# Mutating a nanobody against a Lactococcus nuclear transport factor 2 family protein

The surface covered by this nanobody lay on a nuclear transport factor 2 family protein from Lactococcus. It comprised the target's N-terminal tip, the helical stretch that follows, where charged and hydrophobic side chains mix, and a neighboring strand. All structures and outcomes here came from computation, not from measured binding.

Target sequence, possibly one domain of the protein: MEDAKKIIILYKDLNDWMVSKQTARLGRLFTEEAYLKHMTGYIQPITEWLEQIDSGEIKYFESTEENVKVLEINNHSAKLLGKNQVKAQVWGSMWSGGLQQIYHFVKINDVWRITGSEASSY

Starting nanobody: QVQLVESGGGLVQPGGSLRLSCAASGITSDDYVAGWYRQAPGKQRELVARSYNDDPPKYADSVKGRFTISRDNDKSTVYLQMNSLKPEDTAVYYCNIVVFDLSGGFGYNSWGQGTQVTVSS

A model of the two together, with the target as the first chain:
């Protein structure tokens, strides 16, 4: 399977598992040192993010893909732009709207893993 | 434009079987990801099964061993065989197809309208 297709499918898995709270499966998509930069500017370590999904401090109710594009890809790394309509409750606050994320990937032992993301609204 | 129509839902007793079909139109190649999702009232939508080419299909843990995704490329149709149905399988089931346009790096999602599956004694 072409690497660009693998990245697009991985992004779909990511969002499906966020909504279904499959934190063990989510964890396998990320490198150990991965981060998520929220729209607020907070850079959250992946382990904290997973713990907060488990606890319910972060809840994703819906995430519908509107646009998914592989921006850059080579044999070792990739960058993907995802635009989803999201309904979530994050640290007690309800949020609904267009969420744009840039995801960074590395290929380790023929497996793509997320190293980080940056979120903004659109 | 890809259009998806689900069928095969209905009312069935626990332990029964159903086969869902998703007829796709507007597909120009067999190079697509096919999936089945479900959502019960008040619950989060969940992936049930997904397949791509000859890769092993992915299944939700709750349906593994009971459900089988398949497709017939000649008919552009995706199936979900559901065996040993349980009341917790009650939901609206949605077909999903992802078509790739890698000249621009895109993946495009298409969704059906859903078909109701109800498992009750």
């Amino acid at each position: 399977m072409e690497d660009a297709k693998k990245i697009i499918i991985l992004y779909k898995d990511l969002n499906d598992w966020m909504v279904s709270k499959q934190t063990a499966r989510l964890g396998r998509l990320f490198t150990e040192e991965a981060y998520l930069k929220h729209m607020t500017g907070y850079i959250q370590p992946i382990t904290e993010w997973l713990e907060q999904i488990d606890s319910g401090e972060i809840k994703y109710f819906e995430s519908t893909e509107e646009n998914v594009k592989v921006l850059e890809i080579n044999n070792h790394s990739a960058k993907l732009l995802g635009k989803n309509q999201v309904k979530a409750q994050v640290w007690g606050s309800m949020w609904s709207g267009g969420l744009q994320q840039i995801y960074h990937f590395v290929k380790i032992n023929d497996v793509w893993r997320i190293t980080g993301s940056e979120a903004s609204s659109y | 434009q890809v259009q998806l129509v689900e069928s095969g839902g209905g009312l069935v007793q626990p332990g029964g079987s159903l086969r869902l079909s998703c007829a796709a139109s507007g597909i120009t190649s067999d190079d697509y990801v096919a999936g089945w999702y479900r959502q019960a009232p008040g619950k989060q939508r969940e992936l049930v099964a997904r397949s791509y080419n000859d890769d092993p299909p992915k299944y939700a843990d709750s349906v593994k061993g009971r459900f089988t995704i398949s497709r017939d490329n000649d008919k552009s149709t995706v199936y979900l065989q559901m065996n040993s149905l349980k009341p917790e399988d009650t939901a609206v089931y949605y077909c999903n197809i992802v078509v790739f346009d890698l000249s621009g790096g895109f993946g495009y999602n298409s969704w059906g309208q859903g078909t109701q599956v109800t498992v009750s004694s």

Numbering runs sequentially along each chain and follows no antibody scheme. At the start, the binder's CDR1 and CDR2 met the helix, as did framework residues Y37, Q44 and R45. CDR3 spanned helix and strand, hydrogen bonding backbone to backbone with target V68 and V70. Each candidate was made from the best design so far and compared with it.

## V33F and Y59A

Binder V33, in CDR1, rested against target I9, while Y59, in CDR2, had no consistent target contact. Taken together, V33F and Y59A appeared to strongly disfavor binding in the prediction, and both were dropped. The candidate could not be placed reliably on the target. Phenylalanine may have been too bulky beside I9, or removing the tyrosine may have unsettled the nanobody itself.

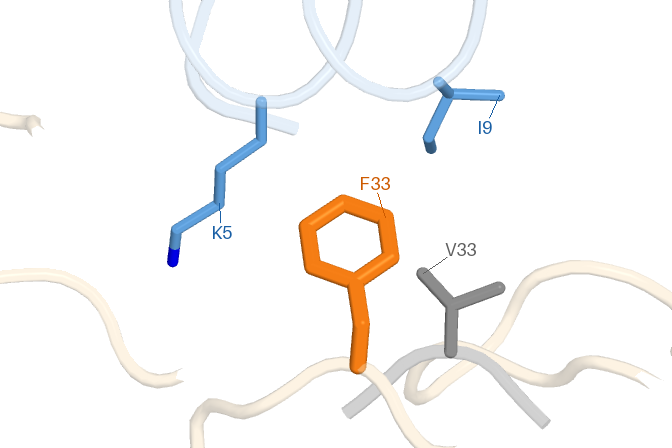
V33F is shown near target K5 and I9, with the old side chain in gray, the new one in orange and target residues in blue. Dashes in these pictures mark polar contacts in a single prediction; the text counts only contacts that most of the models share.

## L102Y

Binder L102, in CDR3, lay against target A4 and K5 at the start of the helix. According to the structural model, L102Y greatly decreased binding, so leucine stayed. No dependable binding arrangement emerged. Leucine can fit against alanine and the hydrocarbon stem of lysine in a way that a long, flat tyrosine perhaps could not.

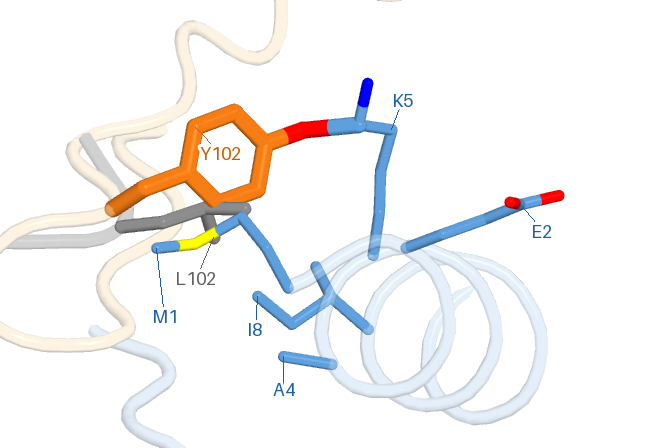
L102Y is shown with target M1, E2, A4, K5 and I8.

## G104Y

Binder G104, in CDR3, only grazed target K69. Adding G104Y was expected to make binding about the same, and it was not kept. Tyrosine also just brushed K69, suggesting that this position had room but little to grip. Elsewhere, binder R45 lost its salt bridge to target D16 and its hydrogen bond to the S63 backbone.

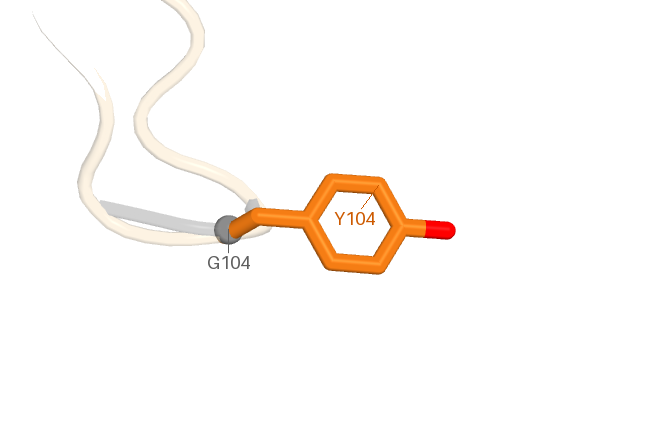
G104Y is shown with no target residue close enough to draw.

## R50Y and N109Y

Binder R50, in CDR2, leaned on target K12 and formed salt bridges with D13 and D16. N109, in CDR3, hydrogen bonded to target K12 and E65. As a pair, R50Y and N109Y appeared to heavily disfavor predicted binding and were discarded. The modelled complex was too uncertain to interpret. Losing a positive charge beside the aspartates could have been responsible, as could crowding the polar contacts at 109.

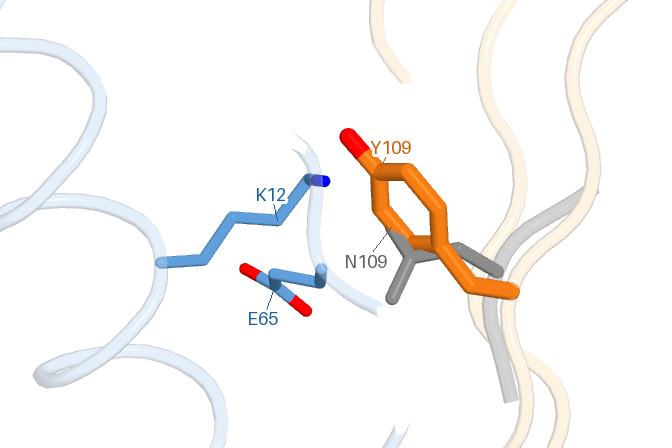
N109Y is shown with target K12 and E65, the variant laid onto the earlier design's pose.

## V33F and F106L

V33F again replaced the binder valine beside target I9, while F106L replaced a CDR3 ring lying against target K69. In the structural model, this combination sharply decreased binding, and the starting design stood. No trustworthy placement was found. Both candidates containing V33F had fared poorly, which cast suspicion on bulk at 33 without isolating it.

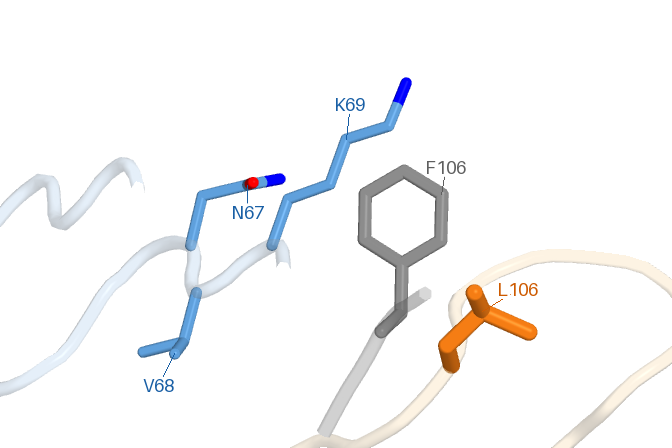
F106L is shown with target N67, V68 and K69, the variant laid onto the earlier design's pose.

## Y52P

Binder Y52, in CDR2, contacted target M1 and I9. Adding Y52P was predicted to make binding tighter, and this became the best design so far. Proline itself only skimmed M1, but binder D55 now lay against M1 and hydrogen bonded to its backbone, and R50 reached I9. Binder Y37 lost contact with target D16, and Q44 lost its hydrogen bond to the V19 backbone. The smaller, more rigid residue may have let CDR2 settle against the target's N terminus.

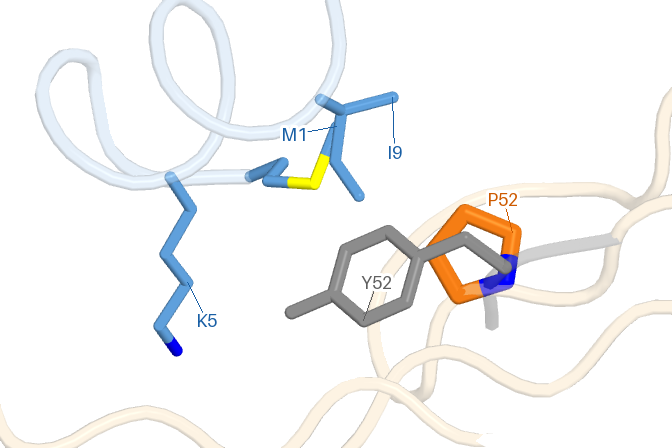
Y52P is shown with target M1, K5 and I9.

## F100L and G104F

Binder F100, in CDR3, covered target K5, I8 and I9, whereas G104 sat at the fringe of K69 and V70. Taken together, F100L and G104F appeared to strongly disfavor computed binding, so neither was retained. The candidate's position on the target was unresolved. Since a ring at 104 had been tolerated earlier, losing phenylalanine's broad face against the helix was the likelier cause.

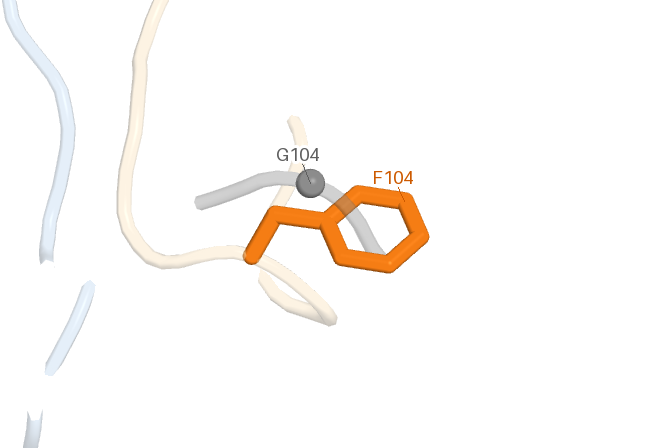
G104F is shown with no target residue near enough to draw, the variant laid onto the earlier design's pose.

## N96H and G104R

Binder N96, in CDR3, had initially hydrogen bonded to target K12 but by now had no steady contact. G104 remained marginally in touch with target K69 and V70. According to the structural model, N96H with G104R greatly increased binding, and both were carried forward. The contacts did not explain the gain: histidine found no consistent partner, and arginine only grazed K69. An effect on CDR3's shape or on overall charge was possible, but neither mutation could be credited alone.

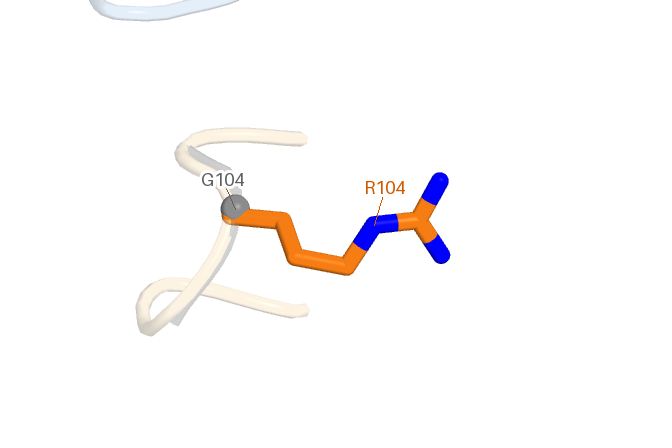
G104R is shown with no target residue within drawing range.

## V98I

Binder V98, in CDR3, sat against target I9 and K12. Adding V98I was expected to make binding tighter, and it joined the best design so far. Isoleucine kept the K12 contact but not the one with I9, from which binder R50 and F100 also drew away. Its extra carbon may have fitted the stem of K12 better, although the contacts alone did not show why it helped.

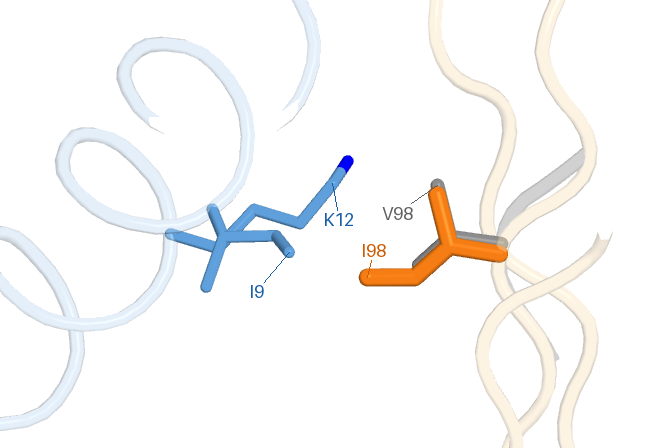
V98I is shown with target I9 and K12.

## R50K

Binder R50 now formed a salt bridge with target D13. Taken on its own, R50K appeared to strongly disfavor modelled binding, so arginine remained. Lysine preserved the bridge, and binder Y37 and F100 regained target D16 and I9, respectively. However, binder D55 lost its hydrogen bond to target M1, and Q44 left S20. Charge alone seemed insufficient: arginine's reach and broad hydrogen-bonding tip may have helped position the nanobody.

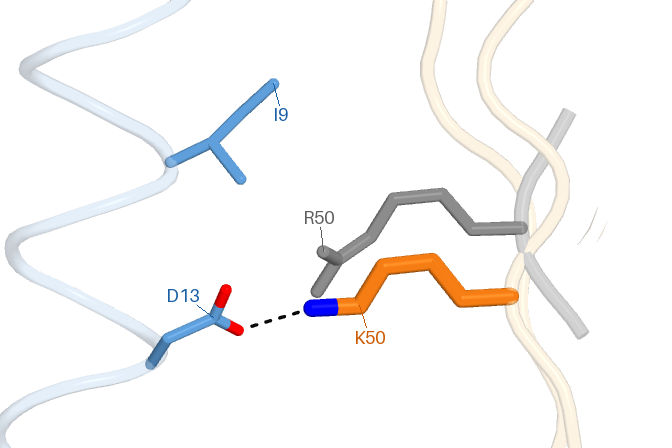
R50K is shown with target I9 and D13.

## G105A

Binder G105, in CDR3, hydrogen bonded backbone to backbone with target V70. According to the structural model, G105A markedly decreased binding, and it was dropped. Alanine kept that bond and added contact with V70. Binder F100 regained target I9, but L102 came away from A4. Even a methyl group may have displaced the loop, or the turn may have needed backbone angles that glycine adopts most easily.

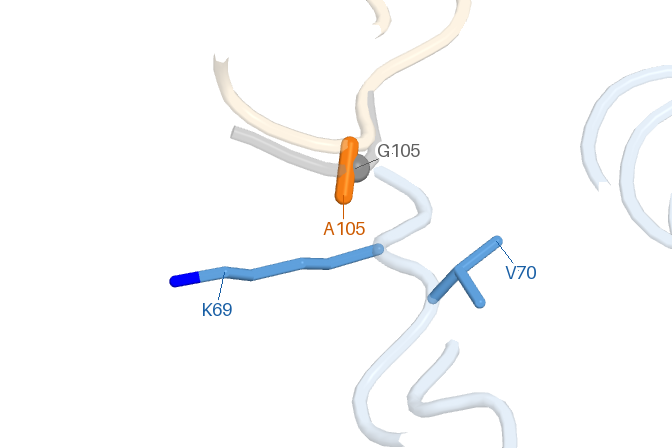
G105A is shown with target K69 and V70.

## L102S and F106W

Binder L102 lay against target E2, A4 and K5, and F106 against N67 and K69. Adding L102S and F106W was predicted to make binding much weaker, and both were set aside. Serine hardly reached E2 and K5. Tryptophan extended its contact to V68, while binder G107 exchanged a hydrogen bond to target K12 for one to the V68 backbone. Lost hydrophobic coverage at 102 was a plausible cause, though the tryptophan could have contributed.

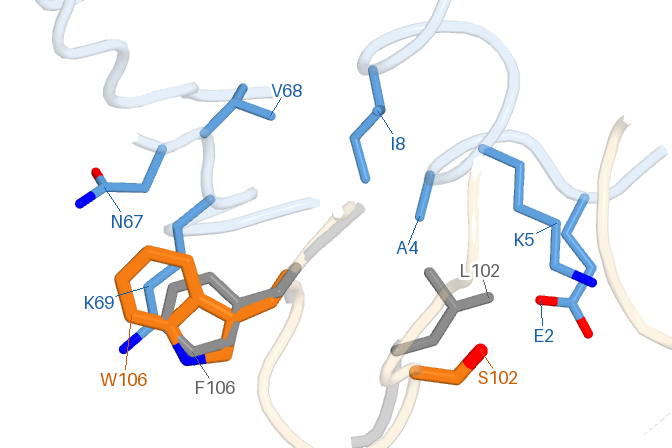
F106W and L102S are shown with target E2, A4, K5, I8, N67, V68 and K69.

## F100Y

Binder F100 rested on target K5 and I8. By itself, F100Y appeared to heavily disfavor binding in the prediction, and phenylalanine was retained. The model offered no reliable complex. Tyrosine differs only by a hydroxyl, which may have lacked room or a hydrogen-bonding partner in this largely hydrophobic spot.

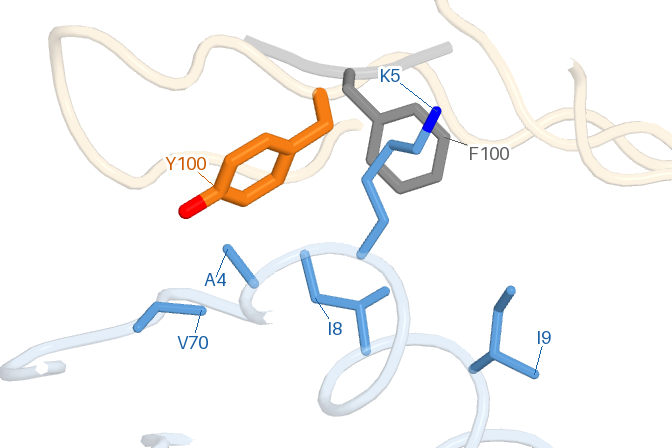
F100Y is shown with target A4, K5, I8, I9 and V70.

## R104S and F106K

Binder R104 only brushed target K69, while F106 contacted both N67 and K69. According to the structural model, R104S with F106K decreased binding, so the pair was not kept. Serine stayed peripheral, and lysine touched K69 but not N67. Binder L102 left target A4, and G107 and N109 lost contacts with K12. Placing a positive charge beside K69 may have been costly, but so might removing R104.

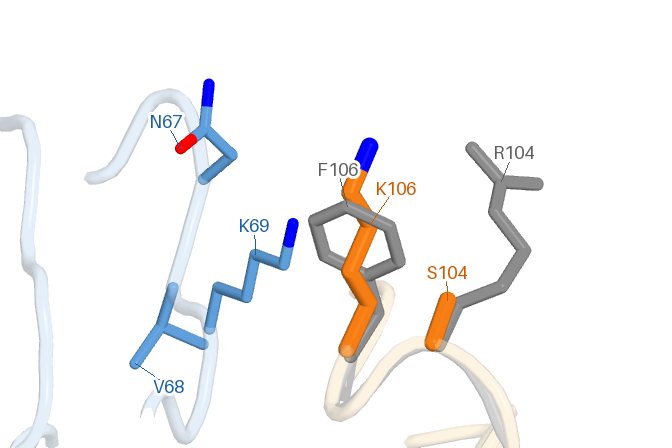
F106K and R104S are shown with target N67, V68 and K69.

## F106N

F106N replaced the binder ring lying over target N67 and K69. Adding it was expected to leave binding essentially no different, and the best design so far was unchanged. Asparagine gave up those contacts but hydrogen bonded to the target's V68 backbone, while binder F100 regained I9. A polar contact with the strand apparently could substitute for the ring.

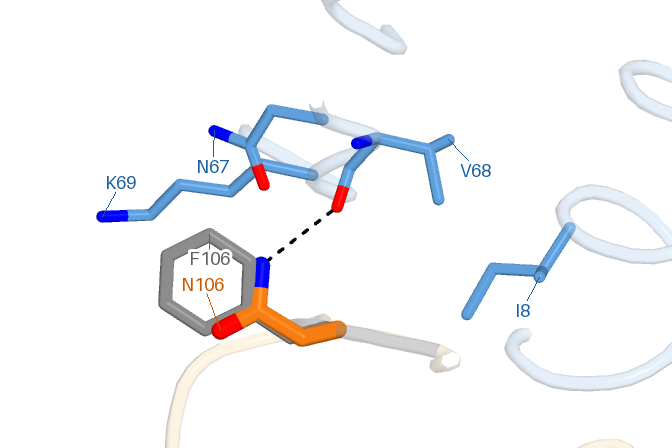
F106N is shown with target I8, N67, V68 and K69.

## F100M

F100M exchanged the binder ring on target K5 and I8 for a flexible hydrophobic chain. Taken on its own, it appeared to strongly disfavor predicted binding and was discarded. No credible placement resulted. Alongside the leucine and tyrosine candidates, this suggested that the site needed phenylalanine's particular shape as well as its hydrophobicity.

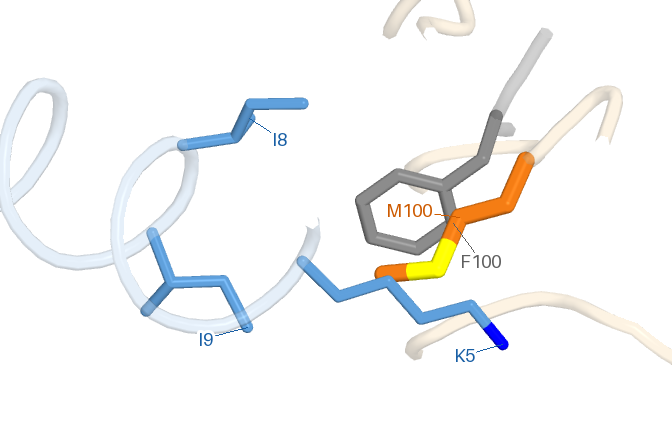
F100M is shown with target K5, I8 and I9, the variant laid onto the earlier design's pose.

## R50Y and I98V

Binder R50 bridged to target D13, and I98 lay against K12. According to the structural model, R50Y with I98V greatly decreased binding, and neither was adopted. The complex could not be modelled with confidence. Reverting to valine undid an earlier gain, but valine had supported well-defined complexes, so losing arginine was probably the larger problem.

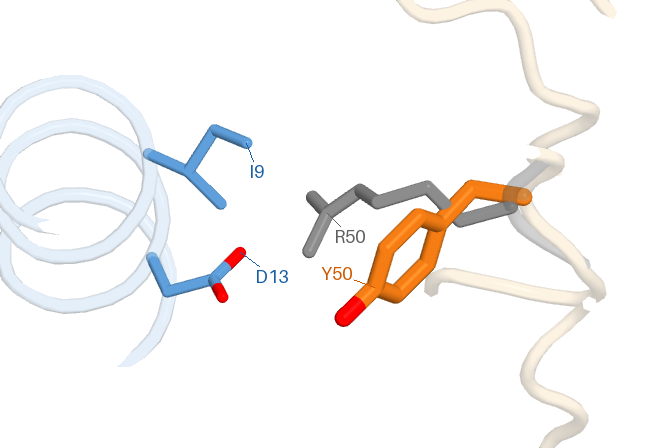
R50Y is shown with target I9 and D13, the variant laid onto the earlier design's pose.

## The final design

The best design overall carried Y52P, N96H, V98I and G104R. It was predicted to bind far better than the starting nanobody, with a confidently modelled interface.

Final nanobody: QVQLVESGGGLVQPGGSLRLSCAASGITSDDYVAGWYRQAPGKQRELVARSPNDDPPKYADSVKGRFTISRDNDKSTVYLQMNSLKPEDTAVYYCHIIVFDLSRGFGYNSWGQGTQVTVSS

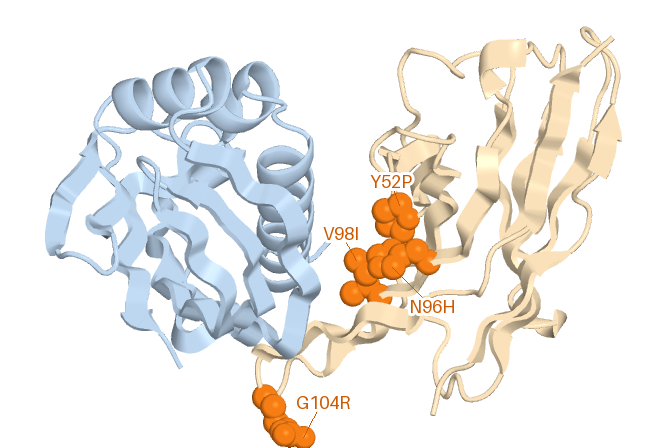
The whole final complex is shown with the target in pale blue, the binder in pale orange and side chains that differ from the start as orange spheres.

## What this target wants from a binder

Along the helix, the predictions favored closely fitted hydrophobic side chains: binder F100 on target K5 and I8, L102 on E2, A4 and K5, and I98 on K12. V33 stayed against target I9. Opposite target D13, they favored arginine at binder position 50, even over lysine. Binder D31 and R45 supplied further salt bridges to target K5 and D16, although neither was mutated, and N109 hydrogen bonded to K12 and E65.

The predictions also favored proline at binder position 52, with D55 meeting target M1, and glycine at 105 against the strand at V70. Position 106 accepted either phenylalanine or asparagine. H96 and R104 were favored as a pair, despite making little direct contact.

The changes to avoid, on these predictions, were replacing F100 or R50 even with close relatives, putting tyrosine at 102, and adding a side chain at 105. Phenylalanine at 33, serine at 102, lysine at 106 and tyrosine at 109 were also suspect, but each was tried only alongside another mutation.